User: My target is a DUF4442 domain-containing protein from Gammaproteobacteria, possibly just one domain of it, and my binder is a nanobody.

Target: MLETLAPYYCEVSIKKHAAVLNHLDTIHAIAICNLAELAAGTMTDASVPKTHSWILKGMQVEYLKKATTDLRAIATPTKLNIEWHEIAEYQVNVEVLDMAQETVCRALITMWVSPKKKKINKRA

Starting nanobody: QLQLVESGGGLVQAGGSMRLSCAASGTIIDYLMGWHRQAPGKQRELVAKIIKSATNYDDSVKGRFTISRDNTKNTVYLQMNSLKVEDTAVYYCAALLVSPGAETYWGQGTQVTVSS

Co-folded model of the target and the binder:
Amino acid sequence: MLETLAPYYCEVSIKKHAAVLNHLDTIHAIAICNLAELAAGTMTDASVPKTHSWILKGMQVEYLKKATTDLRAIATPTKLNIEWHEIAEYQVNVEVLDMAQETVCRALITMWVSPKKKKINKRA
Amino acid sequence: QLQLVESGGGLVQAGGSMRLSCAASGTIIDYLMGWHRQAPGKQRELVAKIIKSATNYDDSVKGRFTISRDNTKNTVYLQMNSLKVEDTAVYYCAALLVSPGAETYWGQGTQVTVSS
């Protein structure tokens, strides 16, 4: 569920329910990873200029504790002074928090951002 | 226009502690707040950032530095413990507004010098 979206900020959530649980009654690591990717991708899409496109290049994930509650993922840029270039890597931090505000997972997500090719319209 | 003023820097011996403060001219609750540092001859790098309950740290300072904020005082803090000579740098406070048309505001910086 998308909770908040603005340039350079995205918060998404997931409820603890049977479809996302592992055999230990905690939220699956893959569901946590998907939540982090959703937060980062949504933030990136809201942040890059319309003249640019982006793709996810990679993700590093650290699982810190069991996910026993509903979760929130908060995506923010790794740098506060962002300048868009011709082609560059940009990194996004995602903190995944439980209902006690404790971090259950950290992700560092690398995006490859490049200018879109201009579409040549040859309507005559 | 948000103005940021850093304070608390100075000279400290290795292994010591220091607390930096960043006083903002207005409400900071909707800002991604951060500390950056720049050592001589190096690029400015993020040290720590905070928004709501989410915090992030550079690997070189994890476990030694703690970022915190007091929204009622419009102030962000950086508690620096177990200081090393390589922490010597000018430390800058930054604020990024989490809204459309976002701009980054920077303080003037405060020097931290760690001597052996």

Where is the site?

Expert: It spans strands and loops around target Tyr8, Tyr9, Thr76, Leu80 and Glu95. Numbering is sequential along each chain, with no antibody scheme. All structures and effects here are computed predictions, not measurements, and real binding may differ.

User: Call the best design at each step the template. What do p.Ser99Glu and p.Ala102Gly do together in CDR3?

Expert: Ser99 grazes target Ala6 and Pro7, and Ala102 rests on target Tyr8. The pair is predicted to boost binding greatly and becomes the template. Both new residues hydrogen-bond to that tyrosine through their backbones. Glycine may let the loop settle closer, though this variant cannot separate the substitutions.

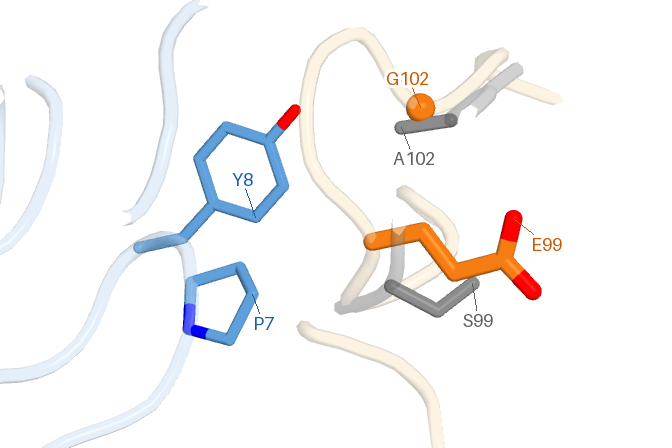
Substitutions p.Ser99Glu and p.Ala102Gly by target Pro7 and Tyr8, with old side chains gray, new ones orange and target residues blue. These views use one predicted model apiece and draw its polar contacts as dashes; the description keeps to bonds found in a majority of the models.

User: What about p.Leu96Gly in CDR3?

Expert: Leu96 lies against target Tyr8 and Leu80. The predicted effect is strongly negative. No reliable pose emerges, but removing leucine plausibly leaves a hole in the hydrophobic interface.

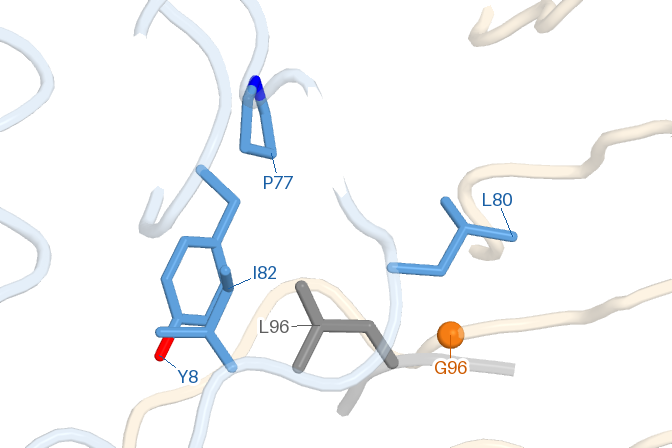
Substitution p.Leu96Gly with target Tyr8, Pro77, Leu80 and Ile82.

User: And p.Glu99Thr with p.Gly101Asp?

Expert: Both old backbones hydrogen-bond to target Tyr8, and Gly101 also bonds to the backbone of target Ser47. This variant is far inferior by the score. Thr99 only skims the target and Asp101 has no stable contact, perhaps because the turn needs glycine at 101.

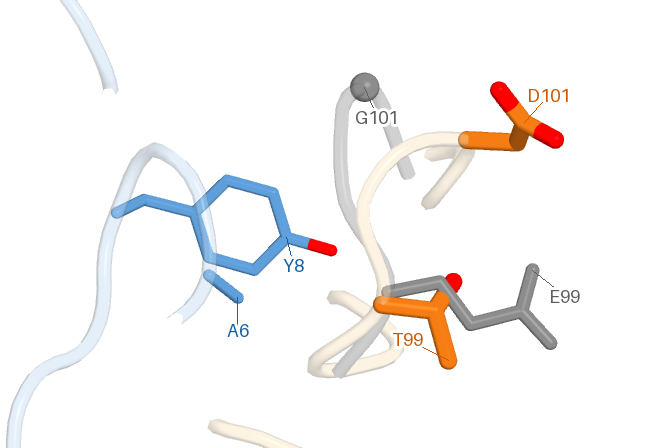
Substitutions p.Glu99Thr and p.Gly101Asp near target Ala6 and Tyr8.

User: How does p.Val98Met fare in the same loop?

Expert: Val98 sits against target Pro7. Methionine is expected to help and joins the template. It packs against target Tyr8, as binder Ile51 now does too. The longer, flexible side chain probably reaches the ring more easily.

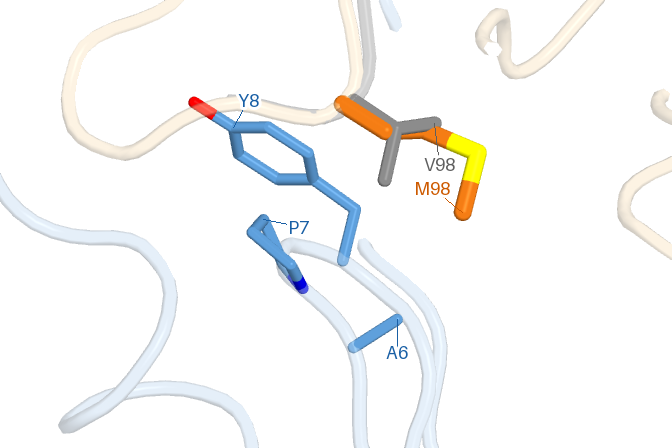
Substitution p.Val98Met with target Ala6, Pro7 and Tyr8.

User: What does p.Gly102Val do?

Expert: The Gly102 backbone bonds to target Tyr8. Valine is predicted to diminish binding sharply. It keeps that bond and adds one to target Trp84, but binder Ile51, Met98 and Gly101 lose their contacts with the tyrosine. A branched residue may distort the turn.

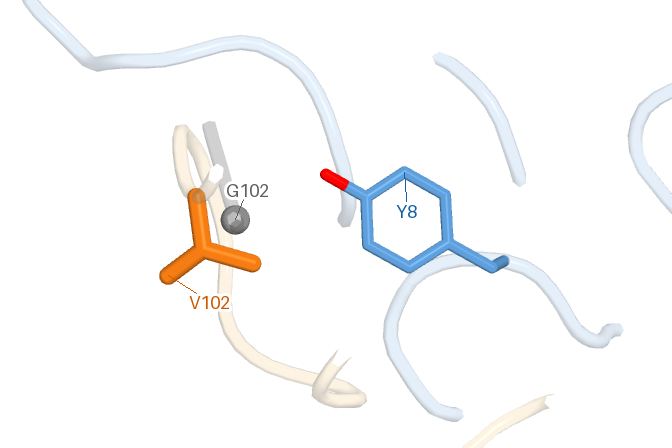
Substitution p.Gly102Val beside target Tyr8.

User: Take p.Lys49Asn in CDR2 with p.Pro100Ser in CDR3.

Expert: Lys49 hydrogen-bonds to target Thr76 and the Pro77 backbone and leans on Leu80, while binder Pro100 only brushes the surface. The pair is predicted to be very harmful. Without a dependable pose the cause is uncertain, though asparagine is probably too short to replace lysine's bonds.

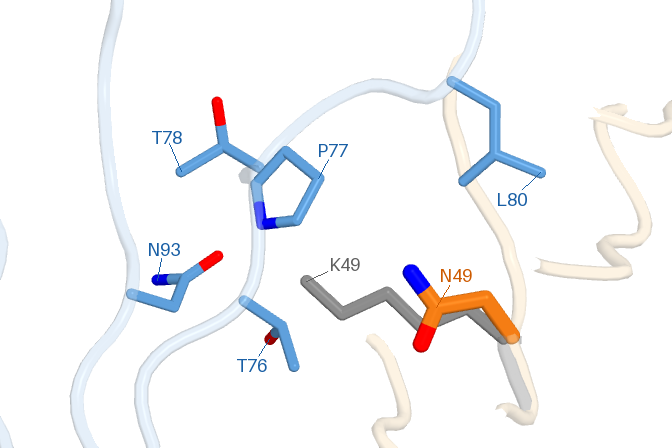
Substitution p.Lys49Asn overlaid on the template's pose, near target Thr76, Pro77 and Leu80.

User: And p.Leu32Ile in CDR1 with p.Met98Val?

Expert: Leu32 touches target Pro77 and Leu80, and Met98 touches target Tyr8. The variant is inferior by the score. Ile32 trades target Pro77 for Tyr8, and Val98 returns to target Pro7. Losing methionine is the likelier cause, given the earlier comparison at 98.

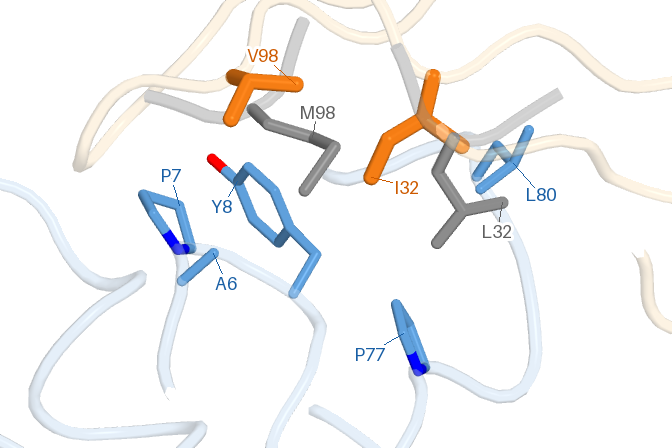
Substitutions p.Leu32Ile and p.Met98Val with target Pro7, Tyr8, Pro77 and Leu80.

User: What about p.Ala54Asp in CDR2 with p.Gly101Thr?

Expert: Ala54 contacts target Tyr9, and Gly101 bonds to target Tyr8 and Ser47. These substitutions are expected to hurt badly. Asp54 bonds to target Tyr9 and forms a salt bridge with Arg72, but approaches the target's like-charged Glu11. Thr101 loses steady contact. Repulsion, a disturbed turn or both could be responsible.

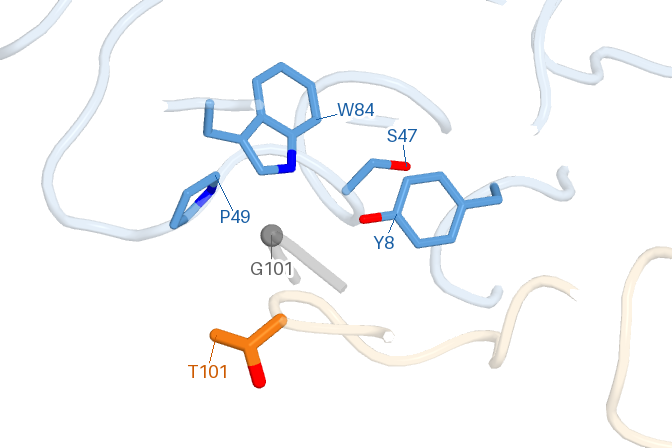
Substitution p.Gly101Thr with target Tyr8, Ser47, Pro49 and Trp84.

User: And p.Ala54Tyr alone?

Expert: Ala54 meets only target Tyr9. The predicted effect is positive, so this becomes the template. Tyr54 lies across target Tyr9, Ile74 and Thr76 and hydrogen-bonds to Glu95. Its ring seems to cover strand surface beyond alanine's reach, while its hydroxyl suits the acid.

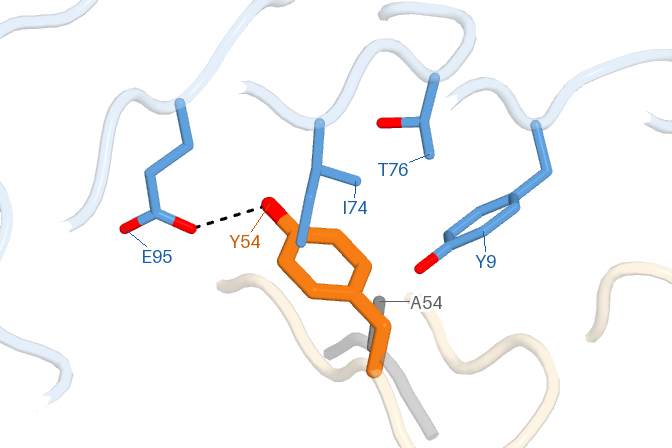
Substitution p.Ala54Tyr with target Tyr9, Ile74, Thr76 and Glu95.

User: What happens with p.Pro100Arg?

Expert: Pro100 lightly touches target Pro7, Tyr8 and Ala46 through Pro49. Arginine is about level by the score and is not kept. It bonds to the backbones of target Asp45 and Val48 and packs nearby, while binder Gly101 loses its bond to target Tyr8. The cost of ordering a long side chain may cancel the gains.

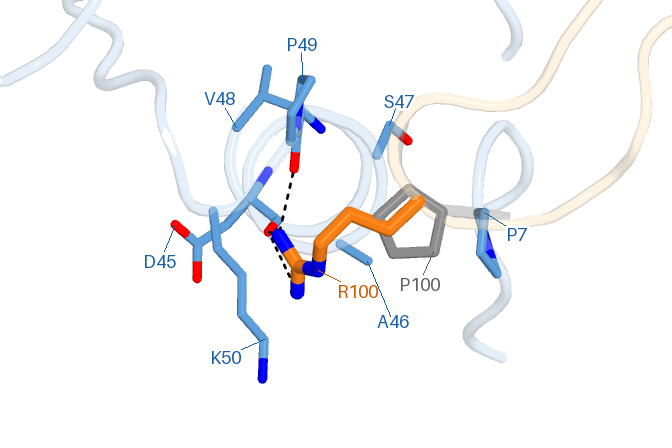
Substitution p.Pro100Arg with target Pro7 and Asp45 through Lys50.

User: And p.Pro100Ile?

Expert: Proline starts with the same glancing contacts. Isoleucine is predicted to be harmless but no improvement, so proline stays. It also just skims the target, suggesting a tolerant position.

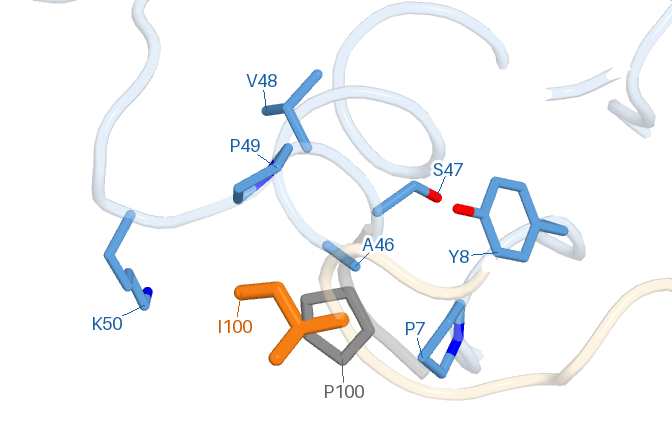
Substitution p.Pro100Ile with target Pro7, Tyr8 and Ala46 through Lys50.

User: How about p.Glu99Asp?

Expert: Glu99 bonds to target Tyr8 through its backbone. The predicted effect is neutral, leaving the template unchanged. Aspartate keeps the bond, which presumably does not depend on side-chain length.

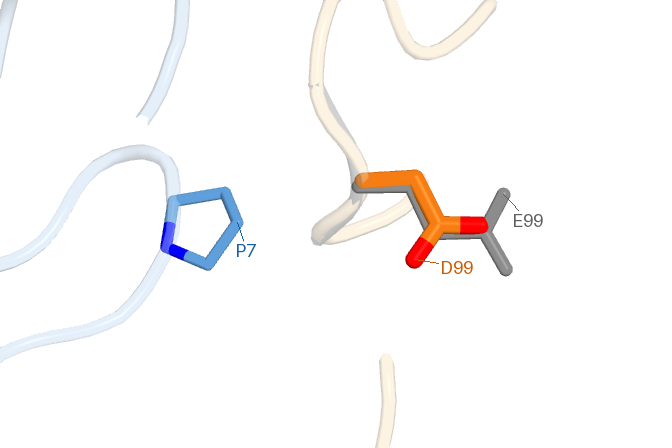
Substitution p.Glu99Asp near target Pro7.

User: And p.Glu99Ser, which removes the charge?

Expert: Glu99 again offers that backbone bond. Serine is expected neither to help nor to hurt, and is not adopted. The bond survives, so charge appears unimportant here. This points to Gly102 as the source of the first variant's gain, although the template has since changed.

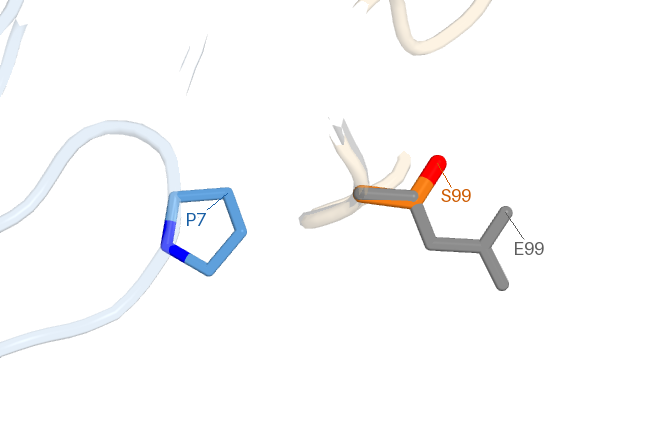
Substitution p.Glu99Ser near target Pro7.

User: What does p.Asn56Ile do in CDR2?

Expert: Asn56 hydrogen-bonds to target Glu95. Isoleucine is predicted to diminish binding. It rests on target Thr76 instead, and binder Tyr54 also loses its bond to the glutamate. A nonpolar side chain likely makes a poor neighbor for that acid.

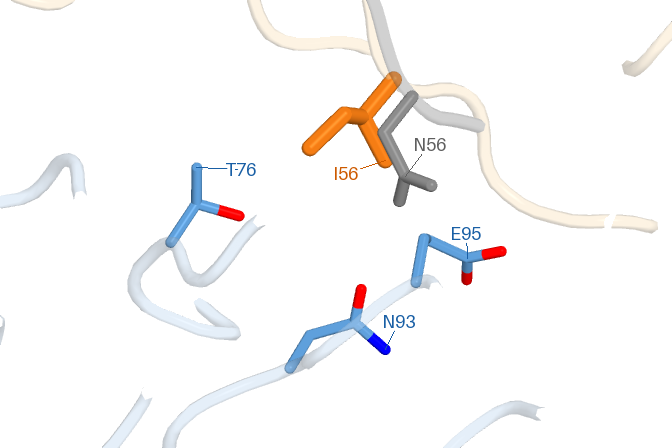
Substitution p.Asn56Ile with target Thr76, Asn93 and Glu95.

User: Take p.Ile51Val in CDR2 with p.Leu97Pro in CDR3.

Expert: Ile51 packs against target Tyr9, and Leu97 grazes target Tyr8. This variant is superior by the score and becomes the template. Both positions keep their contacts. Elsewhere, binder Leu32, Lys49 and Tyr54 gain packing, while Asn56 and Glu99 lose their hydrogen bonds. Proline might stiffen CDR3, or valine ease the fit, but neither is tested alone.

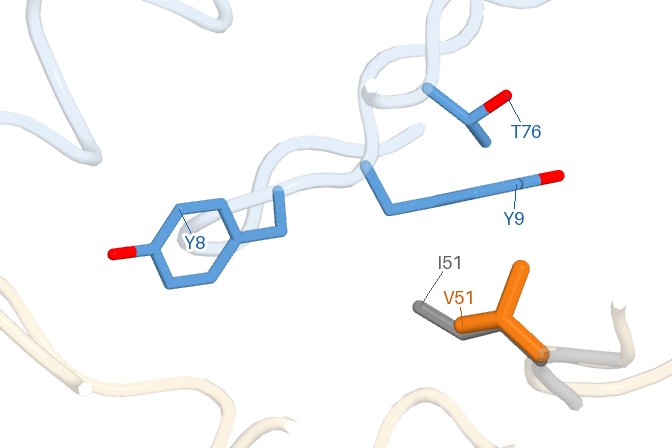
Substitution p.Ile51Val with target Tyr8, Tyr9 and Thr76.

User: What about p.Glu99Asp on this template?

Expert: Glu99 now only brushes target Pro7, Tyr8 and Ser47. The variant roughly ties by the score, and glutamate stays. Aspartate makes the same faint contacts, consistent with a side chain that contributes little.

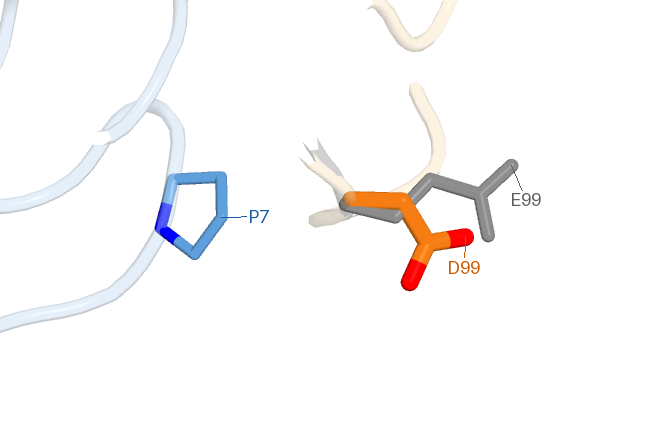
Substitution p.Glu99Asp beside target Pro7.

User: And p.Tyr54Ala with p.Met98Val?

Expert: Tyr54 engages target Tyr9, Ile74, Thr76 and Glu95, while Met98 now lies loosely along target Ala6 through Tyr9. The predicted effect is strongly negative. Ala54 retains only target Ile74, Val98 scarcely reaches target Pro7, and binder Asp59 loses its salt bridge to target Arg106. Both substitutions undo earlier gains, so both may contribute.

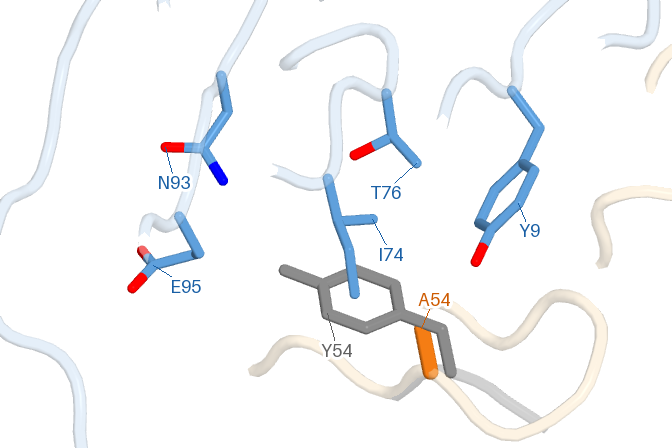
Substitution p.Tyr54Ala with target Tyr9, Ile74, Thr76 and Glu95.

User: How do p.Lys52Gly in CDR2 and p.Gly102Trp fare?

Expert: Lys52 rests on target Thr4 and Tyr9, and the Gly102 backbone bonds to target Tyr8 and Trp84. The pair is expected to hurt. Trp102 keeps both bonds, but Gly52 makes no lasting contact and binder Tyr54 disengages from target Glu95. Lost lysine packing or a less flexible turn could explain it.

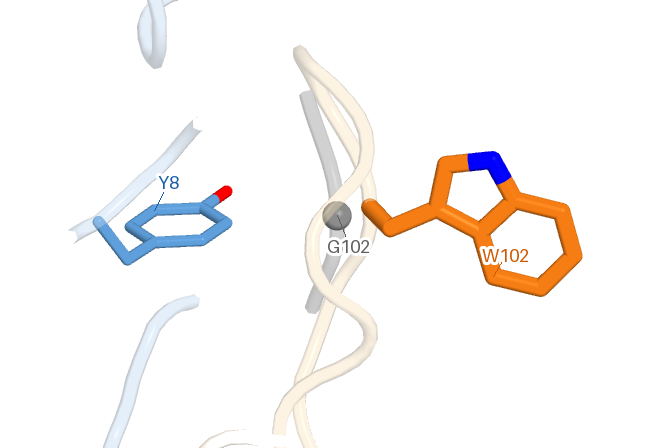
Substitution p.Gly102Trp beside target Tyr8.

User: And p.Leu32Ile alone?

Expert: Leu32 contacts target Thr76, Pro77 and Leu80. The swap is predicted to be harmless, without a gain, so leucine stays. Ile32 packs against target Tyr8 and Leu80, apparently an even hydrophobic trade. That supports blaming p.Met98Val when the two are paired.

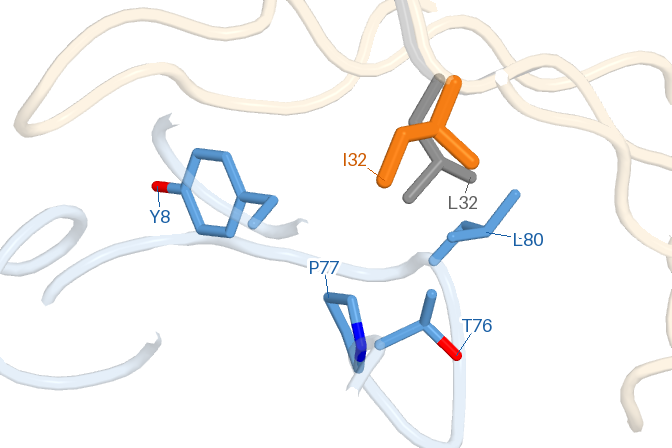
Substitution p.Leu32Ile with target Tyr8, Thr76, Pro77 and Leu80.

User: Which design is best overall?

Expert: The current template, which is far superior to the start by the score and has a confidently predicted interface. It carries p.Ile51Val, p.Ala54Tyr, p.Leu97Pro, p.Val98Met, p.Ser99Glu and p.Ala102Gly.

Its sequence: QLQLVESGGGLVQAGGSMRLSCAASGTIIDYLMGWHRQAPGKQRELVAKIVKSYTNYDDSVKGRFTISRDNTKNTVYLQMNSLKVEDTAVYYCAALPMEPGGETYWGQGTQVTVSS

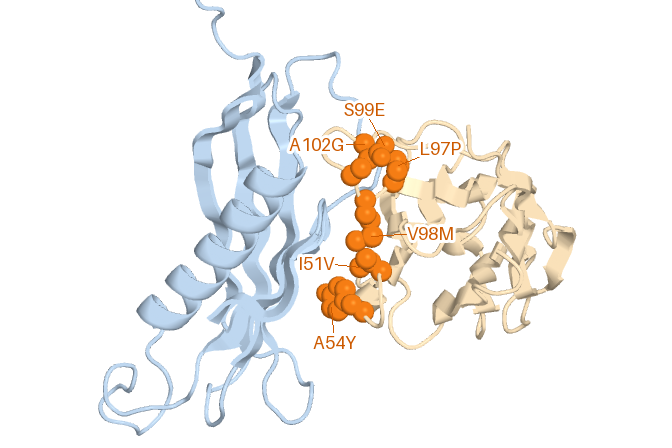
The whole final complex, with the target pale blue, the binder pale orange and side chains that differ from the start as orange spheres.

User: What does this target want from a binder?

Expert: The predictions favor hydrophobic cover for target Tyr8, Leu80 and Ile82, supplied by binder Leu96 and either leucine or isoleucine at 32. Along the target's strands they favor tyrosine at binder position 54, a polar residue such as asparagine at 56, and probably the long reach of Lys49 to target Thr76 and Pro77.

In CDR3 they favor methionine over valine at 98, and glycine at 102 and probably 101, where the binder's backbone makes the hydrogen bonds. Val51 and Pro97 are favored as a pair. Positions 99 and 100 tolerate several side chains, and extra contacts from 100 bring no predicted gain. The changes to avoid are stripping the side chain at 96, shrinking those at 54 or 49, placing a nonpolar residue at 56 beside target Glu95, and adding side chains to the glycine turn.